Our target is an EF-hand domain-containing protein from the plant order Malpighiales, and the sequence we are working with may be just one domain of it.

Here is the target: MRQISTKGASKRLDEAQLRKIFIQFDANGDHVLSKEEIKKAFEHLGAVIPGYRANRGISHADANGDGQVNLTDELDDLVKYAVRVGYSVK

The site is a group of helices and the loops next to them, and we approach it with an antibody Fv.

Here is the starting design: VH: EVQLLESGGGLEQPGGSLRLSCVVSGFTVSSYSMNWVRQAPGKGLEWVAIIFSIISNTYHADSVKGRFTISRDDSKNTLFLQMNNLRAEDTAVYYCTTEELDIGFITFEFWGQGTLVTVSS VL: DIVMTQSPLSLPVSPGEPASISCRSTQSSKKKSTLSVDWYLQKPGQSPQLLIYLADNRASGVPDRFSGSGSGTYFTLKISRVEAEDFGVYYCVQTLHIPRTFGQGTKLEIK

Here is the predicted structure of the unmutated complex.
């Protein structure tokens, strides 16, 4: 019988779920999430101050200040930030 | 009970067009992300397109981008694939499939029975 | 694009024997990305059906002789004891990235 740590299994599932949610906010399909798109994603996830969460998420994923997170290389860090601060798919 | 029923396949010439339909029952088509997946005769599965549920954004495989368009009509509970400028390599069985939006539940994955598109001179 | 490569492509097995199928990604990104796979069985003349989602979760109604494992770039589907209804083509797919990409398929066939 395989036994998975409840904590470890929960984190991995949350990351996959959140990744699928964030991808849905790339409105123009250019494979990059703008600050506004990330803000809308955090609103969907129930953030009280979505702009703050978007700024913090971008800072965690890419600190160069362009306000974007690409879906190929940078999304994983945004998702890890979201999990760390307690977001999940309801 | 969930059912997905594809239609609109048939024989077409290169350069032609077809519109595939997937009539959905058992859930509202706009509540879940929906995909088209195709399978050429004797070959493997190839993802074609997705329309997501939250803001209805879409993505298409590079092999069909600019030629195929995924869409839905909520009033008819129907998913579509508009296929323009058809090529021989588009010959395949086309499936519509669901994607579970909330994967905290049991994954809700259903496939239609498929509709055959044949493109030949 | 993330390429998924299955091995073996053909797997002859006798009923009652175990089977193991692998699925490996070829990362084309400079940075290792989060990856997981779903597993499907397509029986002859039928649509694919979900077996395993997110690497190791059995879908509803799937017998416990099926198990999935793996992480990173390498994933495995195992059948502890193959039954007659298990023959067909098995596909892995990753759905966490766009485009979604399938492995080539593994045909599980009677030896």
């Amino acid at each position: 019988m395989r036994q998975i740590s409840t904590k470890g299994a929960s984190k991995r599932l949350d990351e996959a779920q959140l990744r699928k949610i964030f991808i849905q906010f790339d409105a123009n399909g250019d494979h990059v999430l703008s600050k506004e798109e990330i803000k809308k994603a955090f609103e969907h996830l129930g953030a009280v101050i979505p702009g703050y969460r978007a700024n913090r998420g971008i800072s965690h994923a890419d600190a160069n200040g362009d306000g974007q997170v690409n879906l190929t290389d940078e999304l994983d860090d945004l998702v890890k930030y979201a999990v760390r601060v307690g977001y999940s798919v309801k | 009970e969930v059912q997905l029923l594809e239609s609109g396949g048939g024989l077409e010439q290169p350069g032609g067009s077809l519109r595939l339909s997937c009539v959905v029952s058992g859930f509202t088509v706009s509540s879940y992300s929906m995909n088209w997946v195709r399978q050429a005769p004797g070959k493997g599965l190839e993802w074609v397109a997705i329309i997501f549920s939250i803001i209805s954004n879409t993505y298409h495989a590079d092999s069909v981008k600019g030629r195929f368009t995924i869409s839905r009509d909520d009033s008819k509970n129907t998913l579509f694939l508009q296929m323009n400028n058809l090529r021989a390599e588009d010959t395949a069985v086309y499936y519509c499939t669901t994607e579970e939006l909330d994967i905290g539940f049991i994954t809700f994955e259903f496939w239609g029975q498929g509709t055959l598109v044949t493109v030949s001179s | 694009d993330i390429v998924m490569t299955q091995s073996p492509l053909s797997l002859p097995v006798s009923p009652g024997e175990p089977a193991s199928i692998s699925c490996r990604s070829t990362q084309s990104s400079k940075k290792k990305s989060t990856l997981s796979v779903d597993w499907y069985l397509q029986k002859p003349g039928q649509s694919p059906q979900l077996l395993i989602y997110l690497a190791d979760n059995r879908a509803s109604g799937v017998p416990d002789r099926f198990s999935g494992s793996g992480s990173g770039t390498y994933f495995t589907l195992k059948i502890s004891r193959v039954e007659a209804e298990d023959f067909g083509v098995y596909y892995c797919v990753q759905t966490l990235h766009i485009p979604r990409t399938f492995g080539q398929g593994t045909k599980l066939e009677i030896k």

Keep in mind that every structure and binding outcome you will see comes from a prediction model, with nothing measured in an assay. I mark heavy-chain residues H: and light-chain residues L:, numbered sequentially along each chain rather than by an antibody scheme. Residues without a prefix belong to the target.

At the start, CDR-H2 lies along the target from I23 to H31, and CDR-H3 forms a salt bridge with K20. CDR-L3 meets A16, R19, K20 and H31, while CDR-L1 makes polar contacts between T72 and D77. This design is our current lead.

## Variant 1: CDR-H2, L1 and L2

Relative to the current lead, H:Y59->A + L:S29->I + L:D56->E is predicted to weaken the association greatly. The model cannot place this variant reliably, so we reason from the old contacts. H:Y59 hydrogen-bonds to D26 and rests against D26, G29 and H31, while L:S29 hydrogen-bonds to D73. Alanine and isoleucine both lack the hydroxyl for such bonds, and alanine also gives up the ring. L:D56 has no stable contact here, so I suspect the other two substitutions.

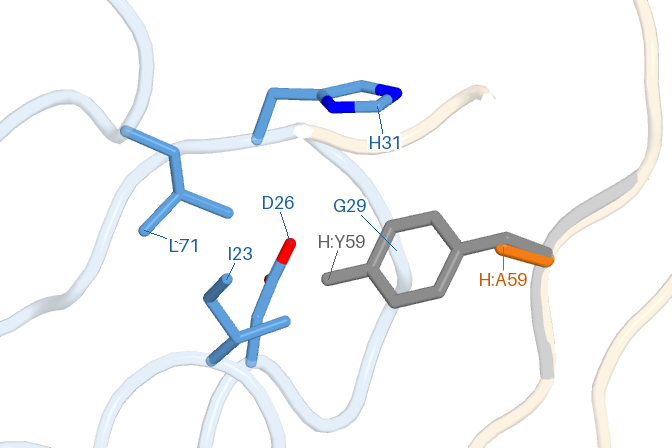
H:Y59->A is laid onto the earlier pose near D26, G29 and H31, with the old side chain gray, the new one orange and target residues blue. Each close-up shows one of several predicted models, with close polar atoms joined by dashes; some don't hold up in repeat predictions, and the text doesn't count them.

## Variant 2: CDR-H1 and H3

Introducing H:S33->R + H:D102->V sharply lowers the predicted affinity, and no dependable pose emerges. In the lead, H:S33 only grazes Q24, and H:D102 grazes V89, so lost contacts explain little. A long, positive arginine might crowd Q24 or repel nearby K20, but that is conjecture.

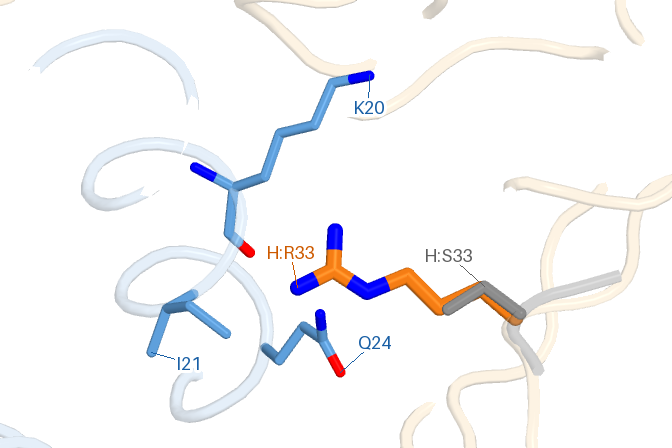
H:S33->R is overlaid on the earlier pose beside K20, I21 and Q24.

## Variant 3: two positions in CDR-H2

With H:F52->Y + H:I55->G, the binder likely ranks below the current lead. Its placement is uncertain, but we know that H:F52 sits against I23 and Q24, and that H:I55 covers Q24, F25 and A27. Tyrosine brings a hydroxyl into that packing, and glycine removes a side chain altogether. Either could loosen the loop's hold.

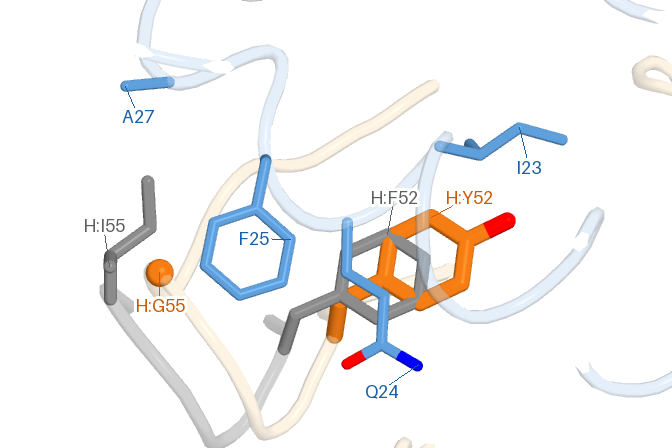
H:F52->Y and H:I55->G appear with I23, Q24, F25 and A27.

## Variant 4: CDR-H2, H3 and L2

H:Y59->S + H:I103->Y + L:D56->M weakens the modelled association, again leaving no trustworthy pose. Serine keeps a hydroxyl at H:59, but is probably too short to replace tyrosine's bond to D26 and its cover over G29 and H31. H:I103 only brushes Q17 and L:D56 has no stable partner, so the old contacts say little about those two.

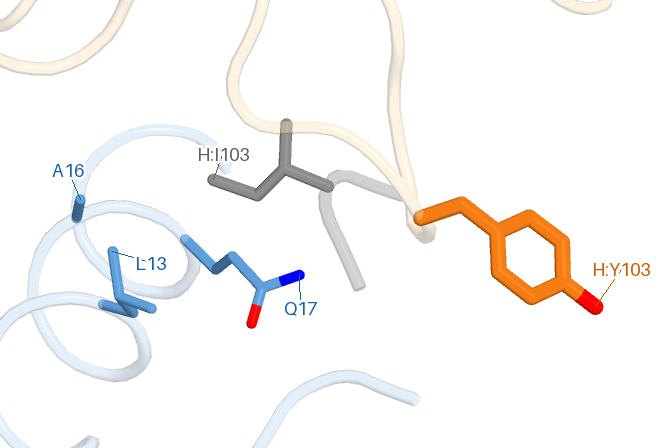
H:I103->Y is shown near L13, A16 and Q17.

## Variant 5: CDR-H2, H3 and L3

Introducing H:F52->L + H:I103->L + L:T95->W lowers the computed affinity by a wide margin, and the binding mode is unresolved. Leucine removes the flat ring that H:F52 lays against I23 and Q24. Tryptophan adds considerable bulk where L:T95 just reaches K20, while H:103 changes only its branching, beside Q17. We cannot divide the blame among them.

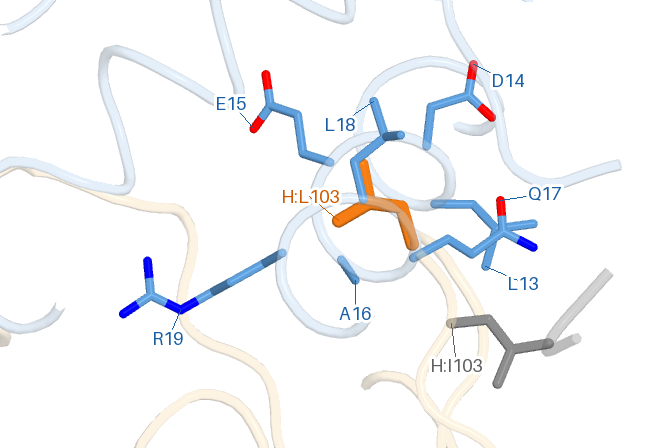
H:I103->L is placed on the earlier pose alongside target residues L13 through R19.

## Variant 6: both CDR3 loops and CDR-H2

With H:I54->L + H:G104->H + L:H97->Q, the binder likely ranks far below the current lead. There is no reliable new pose to inspect. H:I54 fits against Q24, F25 and H44, and its backbone hydrogen-bonds to Q24, so even an isomer might disturb that fit. Histidine at H:104 adds a ring near Q17 and restricts the backbone, and glutamine replaces the ring that packs and hydrogen-bonds with R19. Any of these could contribute.

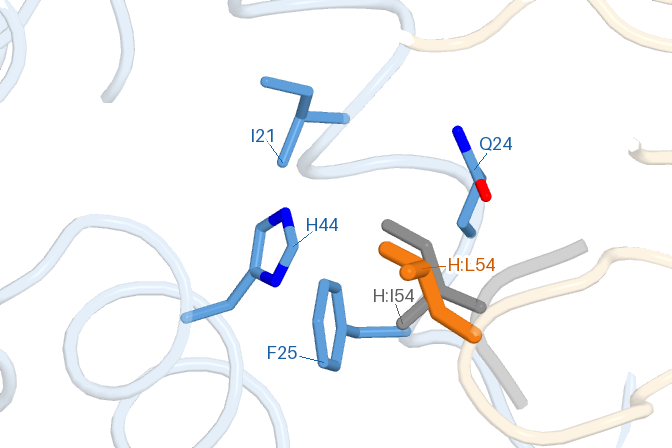
H:I54->L is drawn among I21, Q24, F25 and H44.

## Variant 7: H:54 and L:96

Relative to the current lead, H:I54->T + L:L96->D greatly weakens the predicted association, and the model settles on no clear arrangement. Both substitutions make a hydrophobic contact polar. Threonine offers less nonpolar surface to F25 and H44. L:L96 lies against A16 and K20, with a backbone bond to R19. You might expect aspartate to suit those basic neighbors, but the leucine may be using the hydrocarbon part of K20, where burying a charge would be costly.

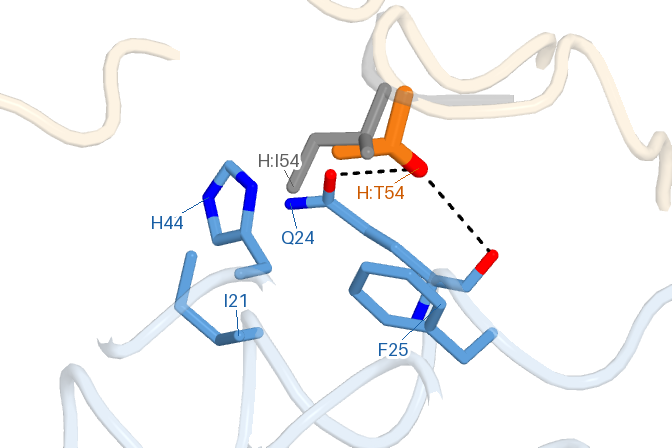
H:I54->T is shown with I21, Q24, F25 and H44.

## Variant 8: H:53, H:55 and L:96

Introducing H:S53->G + H:I55->V + L:L96->S lowers the expected affinity, with the pose left in doubt. All three side chains shrink. H:S53 has only a glancing contact with Q24, but valine has less reach toward F25 and A27, and serine cannot cover A16 and K20 as leucine does. Lost packing is a plausible explanation.

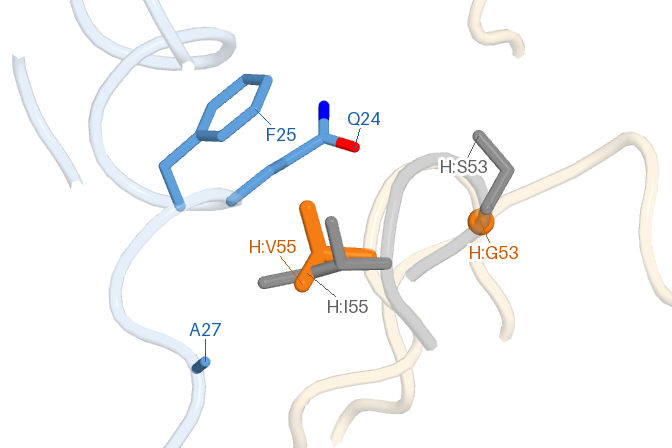
H:I55->V and H:S53->G appear beside Q24, F25 and A27.

## Variant 9: CDR-H3 and L3

With H:E99->D + L:H97->Y + L:I98->P, the binder likely ranks above the current lead. Look at L:97. Histidine engaged R19, whereas tyrosine packs against I23 and L71 and hydrogen-bonds to the L71 backbone. R19 now meets L:T34 and L:L96, and the latter also reaches I23.

There are costs. The shorter H:D99 loses the salt bridge to K20, L:P98 only skims I23 and H31, and CDR-H2 sheds some packing. My reading is that the larger ring suits the hydrophobic I23 and L71 patch, perhaps with proline steadying the loop, although none is tested alone. We carry all three forward in the new lead.

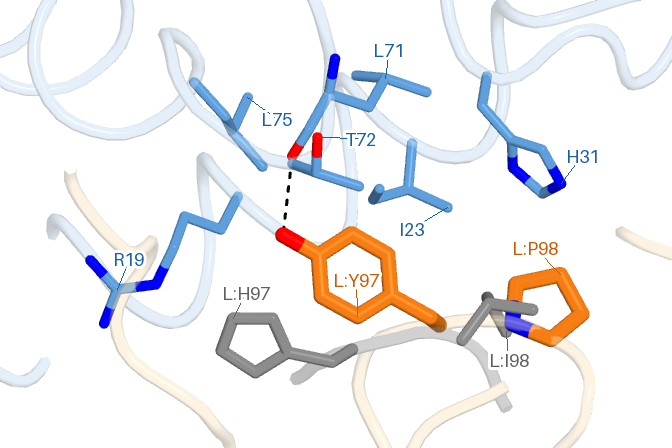
L:H97->Y and L:I98->P are shown with R19, I23, H31, L71 and T72.

## Variant 10: H:55, H:103 and H:105

Relative to the current lead, H:I55->K + H:I103->V + H:F105->I weakens the predicted association. Lysine keeps the contact with F25 but loses A27. H:V103 packs against I21 and V89, and H:I105 retains L13, Q17 and the backbone bond to K20 while adding A16. Elsewhere, H:N57 gains packing with A27 and H:Y59 with D26, but H:N57 loses its bond to the D26 backbone, and the light chain loses packing with R19 and I23. Those losses may outweigh the gains.

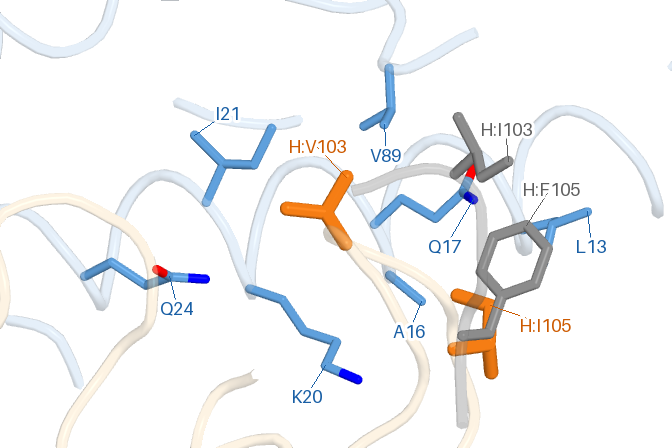
H:F105->I and H:I103->V are drawn near L13, A16, Q17, K20, I21 and V89.

## Variant 11: L:30 and L:97

Introducing L:K30->G + L:Y97->H sharply lowers the predicted affinity, and we no longer get a credible pose. The reversion removes the tyrosine that meets I23 and L71, which supports its importance. But histidine was workable in the starting design, so context may matter. And although L:K30 has no lasting target contact, glycine there could make CDR-L1 too flexible.

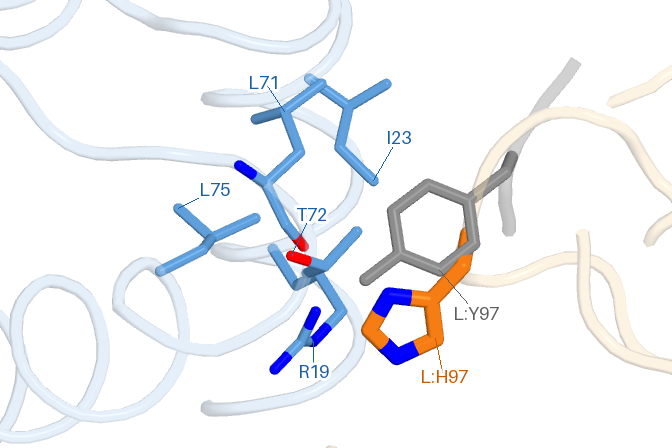
L:Y97->H is shown near R19, I23, L71, T72 and L75.

## Variant 12: H:100 and L:98

With H:E100->S + L:P98->I, the binder likely ranks below the current lead. Serine gives up most of glutamate's packing against K20. Isoleucine regains its contact with H31, but the pose shifts. CDR-H2 recovers contacts with I23 and Q24, while L:L96 loses K20 and I23, and L:T34 loses R19. Proline may help seat the light chain, though the loss at H:100 could matter as much.

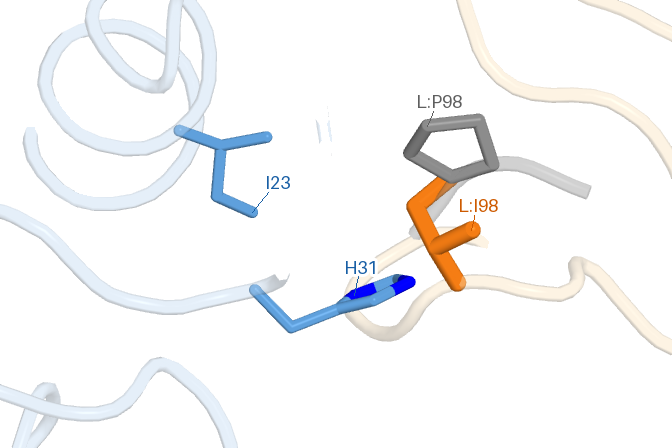
L:P98->I appears next to I23 and H31.

## Variant 13: H:103 and L:100

Relative to the current lead, H:I103->L + L:R100->F greatly strengthens the predicted association. Isoleucine only brushed Q17, V89 and K90. Leucine packs against L13, and its backbone hydrogen-bonds to Q17. Meanwhile H:S53 gains hydrogen bonds to Q24 and H:F52 regains I23, although H:N57 loses its bond to the Q24 backbone, H:F105 its packing with Q17, and L:T34 its packing with R19.

Moving the side-chain branch outward may help H:103 fit this helix. L:100 has no stable target contact before or after, so any effect there is presumably indirect, perhaps through the pairing of the two chains. Remember that H:I103->L was also in variant 5, which fared poorly, so its companions and background appear to matter. Both substitutions go forward into the new lead.

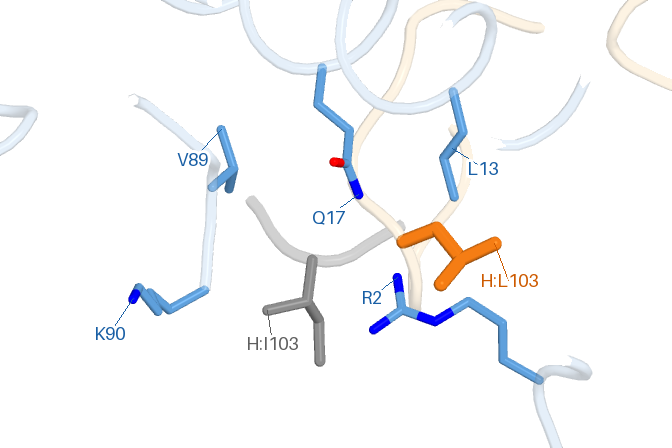
H:I103->L is shown with L13, Q17, V89 and K90.

## Variant 14: CDR-L1 and L2

Introducing L:T34->S + L:S36->T + L:A55->G leaves the predicted affinity about the same. L:S34 hydrogen-bonds to E15 as well as the earlier partners, D76 and K80. L:T36 packs against R12, the L:G70 backbone bonds to it, and L:55 still just grazes it. In exchange, L:L54 loses packing with R12 and L:S33 with D76. These trades seem to cancel, and we keep the current lead.

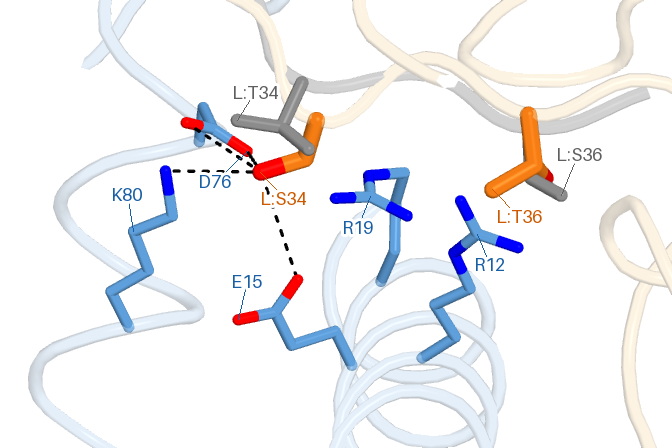
L:T34->S and L:S36->T are drawn with R12, E15, R19, D76 and K80.

## Variant 15: CDR-H1, H2 and L1

With H:S33->A + H:I55->Y + L:S29->D, the binder likely ranks below the current lead. Tyrosine touches F25 but gives up Q24 and A27, so the larger side chain actually covers less. H:A33 loses a faint contact with Q24, and L:D29 loses those with T72 and D73, perhaps through repulsion from D73. A new salt bridge from L:K30 to D73 and a hydrogen bond from L:T34 to D76 apparently do not compensate.

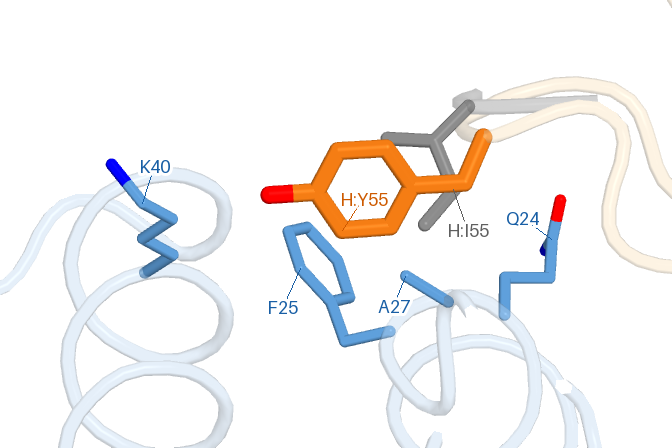
H:I55->Y is shown beside Q24, F25, A27 and K40.

## What this target wants

The best design overall is variant 13, carrying H:E99->D + H:I103->L + L:H97->Y + L:I98->P + L:R100->F. It is predicted to bind far better than the start, with a confidently modelled interface.

Here is its sequence: VH: EVQLLESGGGLEQPGGSLRLSCVVSGFTVSSYSMNWVRQAPGKGLEWVAIIFSIISNTYHADSVKGRFTISRDDSKNTLFLQMNNLRAEDTAVYYCTTDELDLGFITFEFWGQGTLVTVSS VL: DIVMTQSPLSLPVSPGEPASISCRSTQSSKKKSTLSVDWYLQKPGQSPQLLIYLADNRASGVPDRFSGSGSGTYFTLKISRVEAEDFGVYYCVQTLYPPFTFGQGTKLEIK

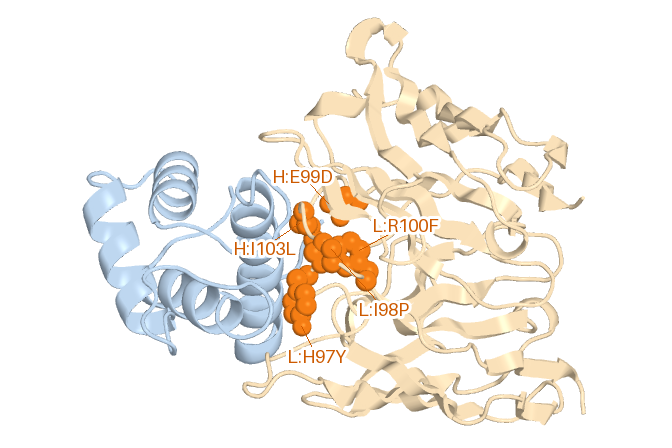
The whole final complex shows the target in pale blue, the binder in pale orange and side chains that differ from the start as orange spheres.

Because substitutions always came in groups, take these preferences as inferences. The predictions favor keeping CDR-H2 intact: phenylalanine at H:52 against K20, I23 and Q24, isoleucines at H:54 and H:55 around F25, and tyrosine at H:59 over the D26 to H31 loop. H:S53 and H:N57 supply hydrogen bonds alongside them.

In CDR-H3, they favor hydrophobic H:L103 and H:F105 against L13, and an acid near K20, where H:D99 forms a salt bridge in the final model. In CDR-L3, they favor leucine at L:96 against R19, tyrosine at L:97 against L71 and T72, and proline at L:98 beside I23 and H31, with L:F100 away from the target. Around the edge, charges pair up, L:K31 with D77 and L:D56 with R12, and a small hydroxyl-bearing residue at L:34 serves D76 and K80.

As for what to avoid, the predictions disfavor shrinking H:59, putting small polar residues at L:96, and replacing H:F52, H:I54 or H:I55, where even conservative substitutions appeared only in variants that ranked lower.